Scientist: The target is a PPOX class F420-dependent oxidoreductase from Mycobacteriaceae.

Target sequence: MTATFADVAKSEYILLTTFTKDGRPKPTAIWAAPADDGLIAITQEQSWKVKRLRNTSRVTIAPCDRAGKPKGDAVEATARILDKSANGATYDALGKRYGLLGKTFNFFSKLRGGMEKNVSIEIKPVN

Starting minibinder: LSEEEIEAAYEANEPIVREQIEELKSKSTEERIDTLEAIIMIFARLIYEDFNADPDEDEEGPPGGLDFNDPGDRLMFILMVRMLRILADFINQ

Predicted complex (target, then binder):
């Protein structure tokens, strides 16, 4: 009855928690799309979550609503920052998963410099 | 930011605004409001992504948010406002 990575990955909104150097949790609601056995998402390179991921790859994911309110238990995972050449594929996957809203997100995200200001993150199950 | 770049951005934005309106036409009032809320949240997160003002500045880094000296951020904001206004006007007809 324990939530799995795959179960959480089915949620429209995913609560990604990154951690500070001293281990304090910082949750943010994201969109993420399936990629292999994990998830990929696009975010600003200069965001706090990316800074935290440069320090530690440990994350948790949980299902959440649009506002980021949790809807279930968190699952341990790891996340890493991908090379910016991955951004195109990440945008394509988000557009495929989220339809017209995904296209809308992608359009405005790319106005912020796309490849220069944005980076992909890859989230994988533990073991 | 040249006049040509602004016009190109408006033209690139038009198809997606038009698609949103076409999709809204088949939706109930409640569904239209939900769609508008979803778009507002997309915009809010694009602007304020990871504004955890955390922590007490023991983590150094840029604050995020809009930089109006950046042409991309100005265009994003202008087009966001334009899209919201157009969709809201449509819903209120």
């Amino acid at each position: 009855m324990t939530a799995t990575f795959a179960d959480v990955a089915k949620s429209e909104y995913i609560l990604l928690t990154t951690f500070t150097k001293d281990g304090r949790p910082k949750p943010t609601a994201i969109w993420a799309a399936p990629a292999d056995d994990g998830l990929i998402a696009i975010t600003q390179e200069q965001s706090w979550k990316v800074k935290r991921l440069r320090n530690t790859s440990r994350v948790t994911i949980a299902p959440c609503d649009r506002a980021g309110k949790p809807k279930g238990d968190a699952v341990e995972a790891t996340a890493r920052i991908l090379d910016k050449s991955a951004n195109g594929a990440t945008y394509d996957a988000l557009g495929k998963r989220y339809g017209l809203l995904g296209k809308t997100f992608n359009f405005f995200s790319k106005l912020r410099g796309g490849m220069e200001k944005n980076v992909s993150i890859e989230i994988k199950p533990v073991n | 930011l040249s006049e040509e770049e602004i016009e190109a951005a408006y033209e690139a934005n038009e198809p997606i605004v038009r698609e949103q309106i076409e999709e809204l036409k088949s939706k109930s009032t409640e569904e239209r409001i939900d769609t508008l809320e979803a778009i507002i949240m997309i915009f809010a997160r694009l602007i304020y992504e990871d504004f955890n003002a955390d922590p007490d500045e023991d983590e150094e880094g840029p604050p995020g948010g809009l930089d109006f000296n950046d042409p991309g951020d100005r265009l994003m904001f202008i087009l966001m406002v334009r899209m919201l206004r157009i969709l809201a006007d449509f819903i209120n007809q």

Colleague: Every structure and binding outcome here is predicted, and none is measured.

Scientist: Are D34E, E49V and E59A predicted to improve, impair or maintain binding?

Colleague: They likely impair it. The binder loses salt bridges to the target's Arg66, Lys49 and Arg52, plus hydrogen bonds to Thr43 and Gln44. Valine and alanine cannot pair with charges, and even Glu34 only grazes Arg66.

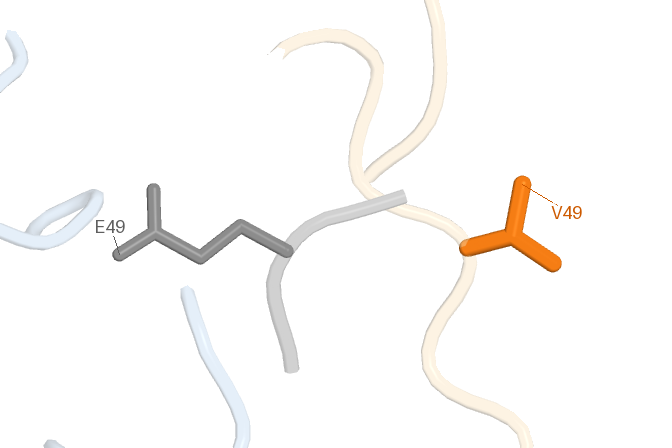
E49V with the old binder overlaid on the new pose, old side chain gray and new orange; target residues, otherwise blue, are too distant to appear. These views use one predicted model apiece and draw its polar contacts as dashes; a bond that most other predictions lack is treated as absent in the text.

Scientist: What verdict would you give Q20V, E23F and G65L?

Colleague: Neutral; predicted binding is flat. Both first-helix replacements still touch the target's Leu100, though Val20 gives up a hydrogen bond to Thr104. The binder's Leu65 keeps its backbone bond to the target's Arg112.

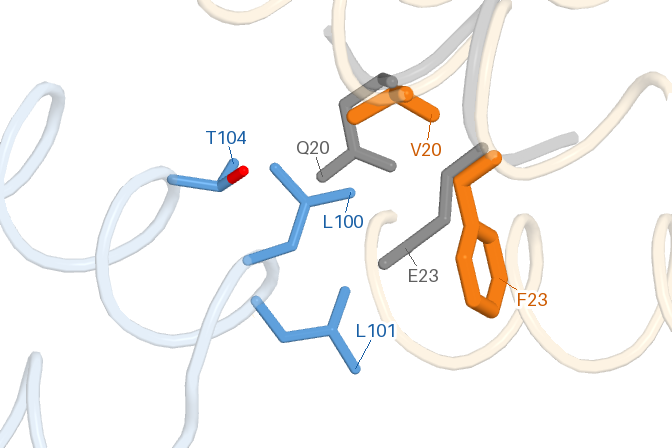
Q20V and E23F beside target Leu100, Leu101 and Thr104.

Scientist: Would L1M, Q20Y, P63D and L66A be expected to raise or lower binding?

Colleague: Raise it, the predictions suggest, so this becomes the running best. The binder's Tyr20 keeps glutamine's hydrogen bond to the target's Thr104, adds one to Leu100's backbone, and spreads across Leu100, Leu101 and Thr104. A ring with a hydroxyl suits this greasy, partly polar patch. In the binder's loop, Asp63 bonds to the target's Trp48 backbone, so credit may be shared. Met1 and Ala66 make no lasting contact.

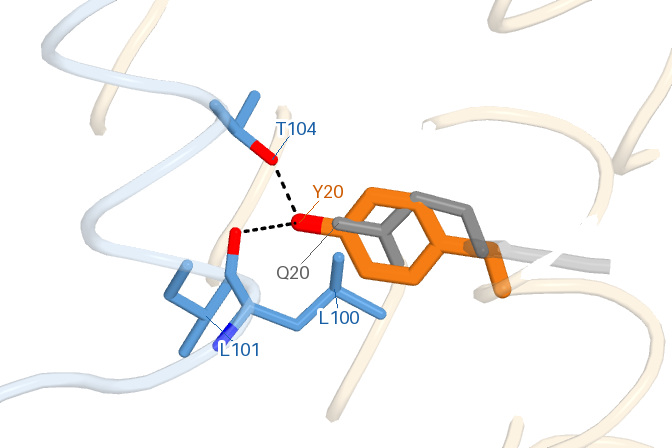
Q20Y beside target Leu100, Leu101 and Thr104.

Scientist: What's the verdict on A9V, E37D, L46R and E49V?

Colleague: Unfavorable: much weaker predicted binding. The binder's Leu46 lay against the target's Phe105, Phe108 and Ser109, a largely nonpolar surface that arginine abandons. Val49 also loses glutamate's polar contacts. Asp37 still pairs with the target's Arg66 and Val9 reaches Leu111, evidently without compensating.

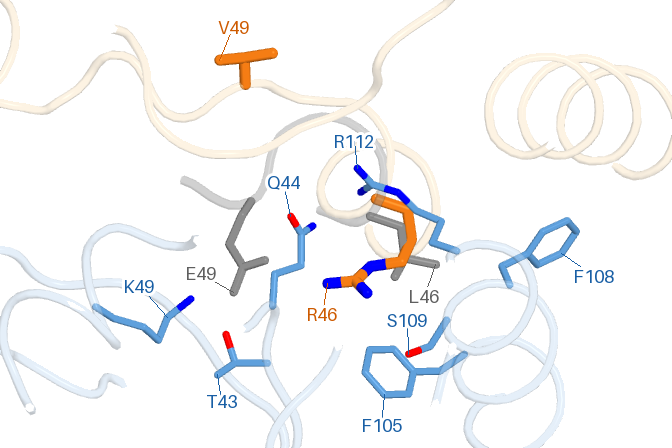
L46R and E49V with target Thr43, Lys49, Phe105 and Phe108.

Scientist: Can A12F, D34Q, E49T and M76L be regarded as beneficial?

Colleague: No, they are predicted to be strongly detrimental. The binder's Phe12 and Leu76 keep their predecessors' partners. The likelier trouble is that uncharged Gln34 and Thr49 lose salt bridges to the target's Arg66, Lys49 and Arg112.

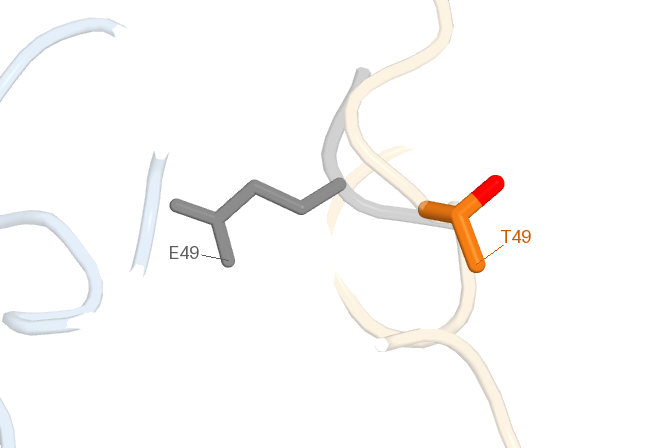
E49T with the old binder overlaid on the new pose and no target residue near enough to draw.

Scientist: Is the R45I, E59N, P62H variant a stronger or weaker candidate?

Colleague: Much weaker, the predictions suggest. In the second helix, Ile45 touches the target's Tyr13 but cannot make arginine's hydrogen bond to the Arg66 backbone. The binder's Asn59 loses its hold on the target's Trp48 and Arg52, while His62 remains peripheral.

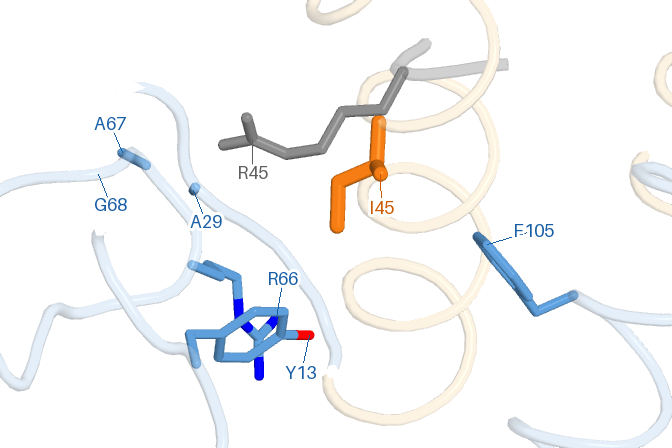
R45I with target Tyr13, Ala29 and Arg66.

Scientist: Estimate the effect of A12E, E60N and G65V.

Colleague: They are predicted to maintain binding. The binder's Glu12 touches the target's Phe107 as alanine did, and Glu60 had little contact to lose. Val65 drops a backbone bond to the target's Gln44, apparently at little cost.

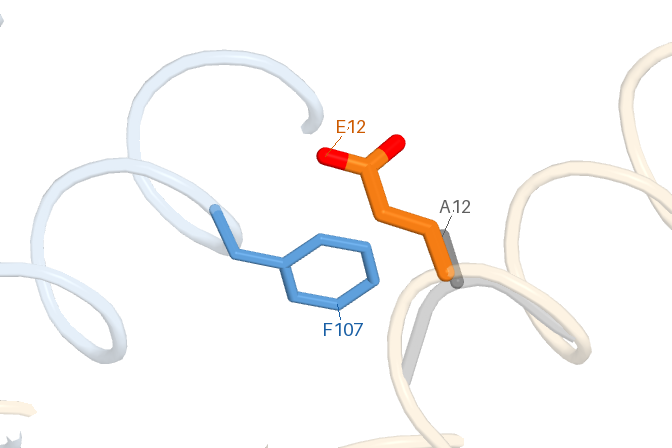
A12E beside target Phe107.

Scientist: How would you judge R45L, L46V and M76I?

Colleague: Unfavorable; predicted binding goes down. The binder's Val46 and Ile76 keep the same partners. Leu45 finds the target's Ile30, Trp31 and Phe105 but forfeits the Arg66 backbone bond, suggesting that nonpolar contact is a poor exchange here.

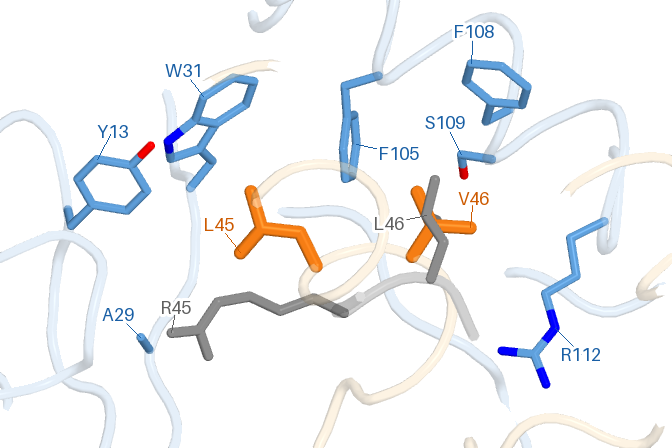
R45L and L46V with target Trp31, Phe105 and Phe108.

Scientist: Would L46V, G65T and M76W move predicted binding up or down?

Colleague: Sharply down, most likely. This time the binder's Val46 loses the target's Phe105, Phe108 and Ser109. Trp76 adds a bond to the target's Phe108 backbone, and Thr65 switches its backbone bond from Gln44 to Arg112. Perhaps a shorter residue alongside bulky tryptophan fits this patch poorly.

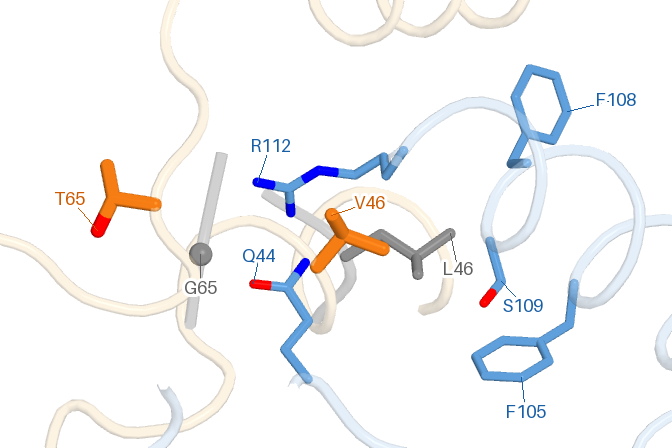
L46V and G65T with target Gln44, Phe105, Phe108 and Arg112.

Scientist: And the verdict on A12P, E49K, D54Y and D63S?

Colleague: Unfavorable: weaker predicted binding. The binder's Lys49 touches the target's Gln44, Gln46 and Ser47, but reversing the charge removes its salt bridges. Ser63 loses the bond to the target's Trp48, and Tyr54 finds no partner. Pro12 slips off the target's Phe107 and may strain the first helix.

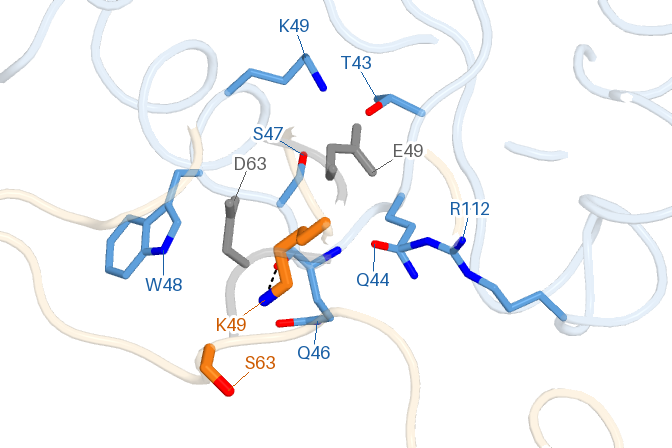
E49K and D63S with target Gln44, Ser47, Trp48 and Lys49.

Scientist: Are D34W, D50V and G64S beneficial?

Colleague: No, they are expected to be very detrimental. None holds steady contact. Replacing the binder's aspartates with nonpolar residues removes a salt bridge to the target's Arg66 and a hydrogen bond to Thr28. Serine may also restrict the loop more than glycine.

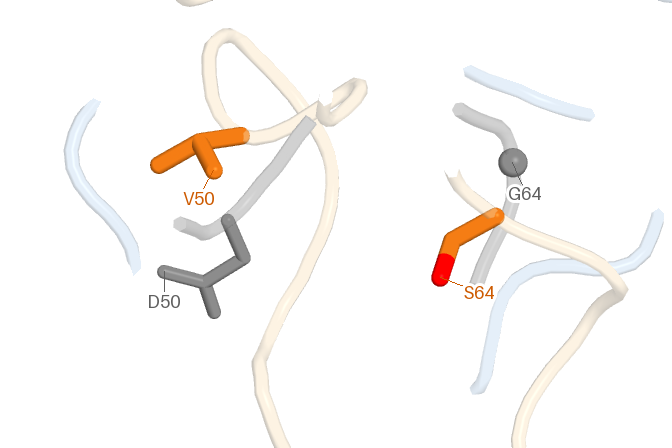
D50V and G64S with the old binder overlaid on the new pose and no target residue within drawing range.

Scientist: Do I16V, E23V, E37G and L79E make a stronger or weaker candidate?

Colleague: Far weaker, by prediction. The binder's Val16 and Glu79 both lose the target's Phe107, and Glu79 puts a charge against nonpolar Phe108 and Leu111. Gly37 gives up the salt bridge to the target's Arg66, and Val23 only brushes Leu100.

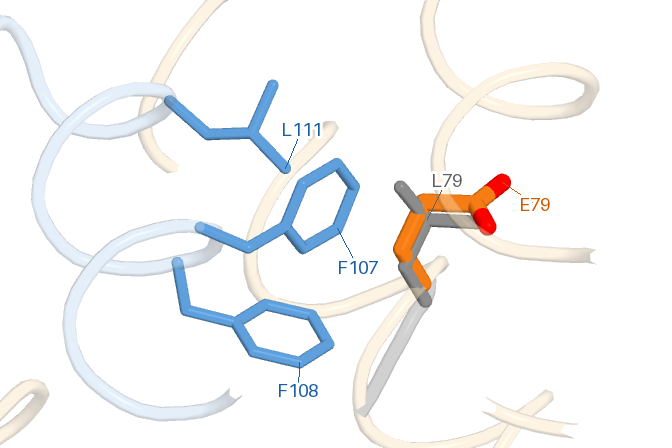
L79E with target Phe107, Phe108 and Leu111.

Scientist: Are V17I, T35I and E49P predicted to improve, impair or maintain binding?

Colleague: They likely improve it, and all carry into the running best. The binder's Pro49 gives up glutamate's salt bridges but nestles against the target's Gln44 and Ser47, with a backbone bond to Lys49. Its rigid ring may shape the loop in a way valine, threonine and lysine cannot. The binder's Arg45 also gains a bond to the target's Ala29 backbone. Neither isoleucine holds target contact, though they could help the fold.

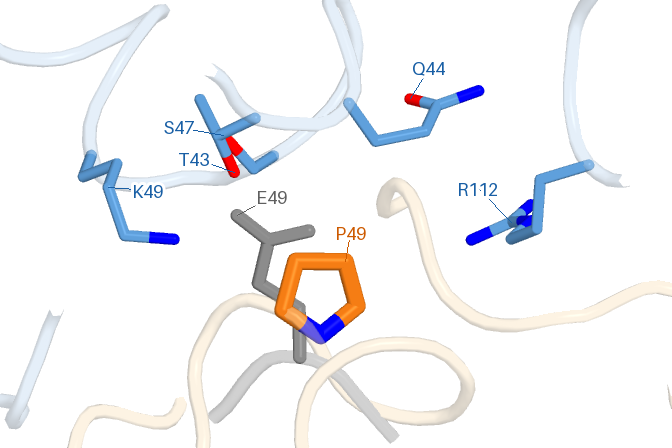
E49P with target Gln44, Ser47 and Lys49.

Scientist: What verdict would you give Y20T, M41D, F51H and P55K?

Colleague: Unfavorable; predicted binding falls. The binder's Thr20 seems too short, losing tyrosine's hydrogen bonds and broad contact around the target's Leu100. His51 loses a backbone bond to the target's Thr28, while Asp41 and Lys55 stay against Arg66 and Trp48.

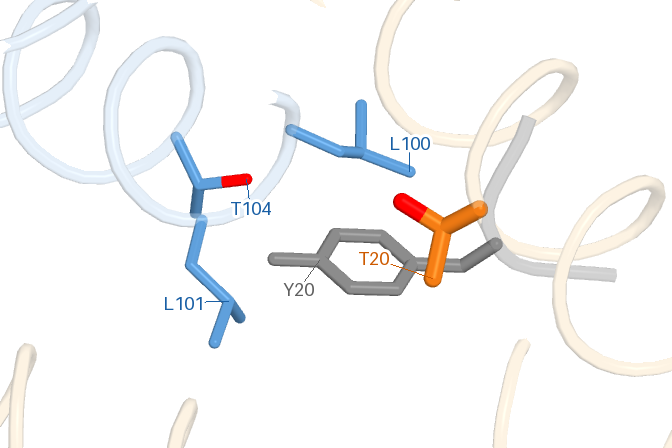
Y20T beside target Leu100, Leu101 and Thr104.

Scientist: Would N13V, Y20V, R45L and M80F be expected to raise or lower binding?

Colleague: They are predicted to lower it greatly. The binder's Val20 retains only the target's Leu100, and Leu45 cannot bond to the Ala29 and Arg66 backbones. Those losses seem the likelier cause, since Val13 and Phe80 still touch the target's Phe107 and Phe108.

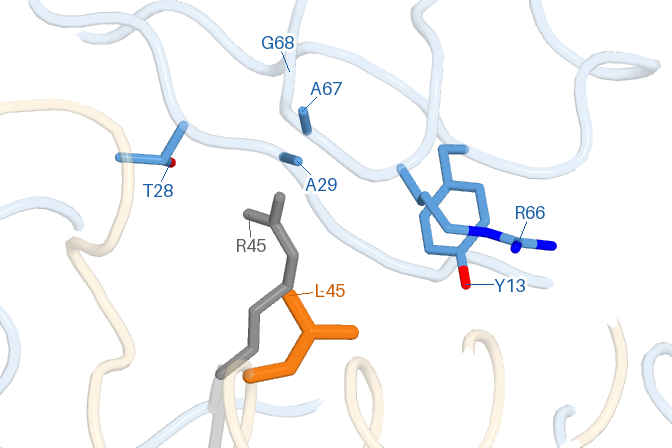
R45L with target Tyr13, Ala29 and Arg66.

Scientist: What's the verdict on D34L, R45F, E59D and G64Y?

Colleague: Unfavorable: much weaker predicted binding. The binder's Leu34 loses its pairing with the target's Arg66, and Phe45 touches Tyr13 and Ala29 without arginine's hydrogen bonds. Asp59 keeps its charge but seems too short for the target's Arg52. Tyr64 trades backbone bonds to the target's Gln46 and Arg112 for contact with Gln46 and Lys51.

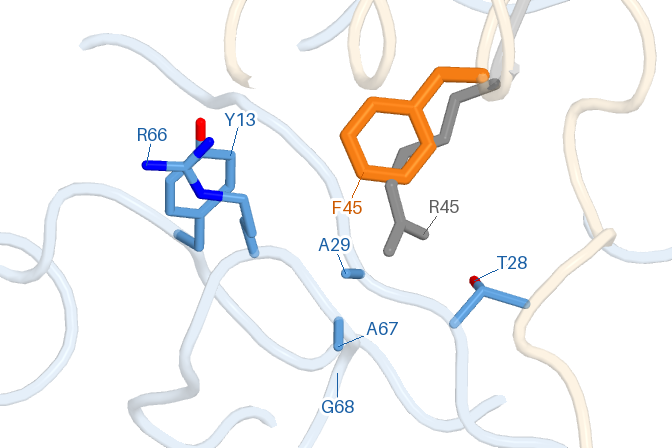
R45F with target Tyr13, Ala29 and Arg66.

Scientist: Which design is best overall?

Colleague: The one carrying L1M, V17I, Q20Y, T35I, E49P, P63D and L66A, which is predicted to bind better than the start.

Final sequence: MSEEEIEAAYEANEPIIREYIEELKSKSTEERIDILEAIIMIFARLIYPDFNADPDEDEEGPDGGADFNDPGDRLMFILMVRMLRILADFINQ

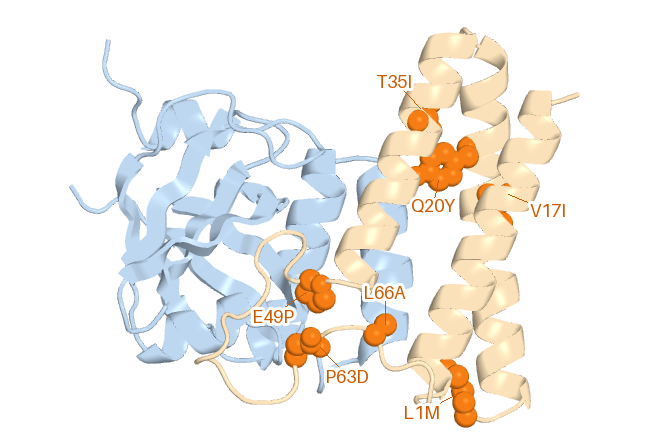
The final complex, with the target pale blue, the binder pale orange and substituted side chains as orange spheres.

Scientist: What does this target want from a binder?

Colleague: The predictions favor nonpolar cover for the target's helix from Leu100 to Arg112, supplied by the binder's Ile16, Ile42, Leu46, Met76 and Leu79, with Tyr20 adding both a ring and hydrogen bonds.

Around that, they favor acids facing the target's basic residues: Asp34 and Glu37 for Arg66, Asp50 for Lys49, and Glu59 for Arg52. The binder's Arg45 supplies bonds to the target's backbone, while Pro49 and Gly64 appear to suit the loop. Binder positions 12, 23 and 65 tolerate some change.

The predictions disfavor nonpolar residues at binder position 45, charges at 46 or 79, shrinking Leu46 or Tyr20, and altering Asp34 or Glu59, even to the other acid. Because substitutions always come in groups, each of these preferences remains an inference.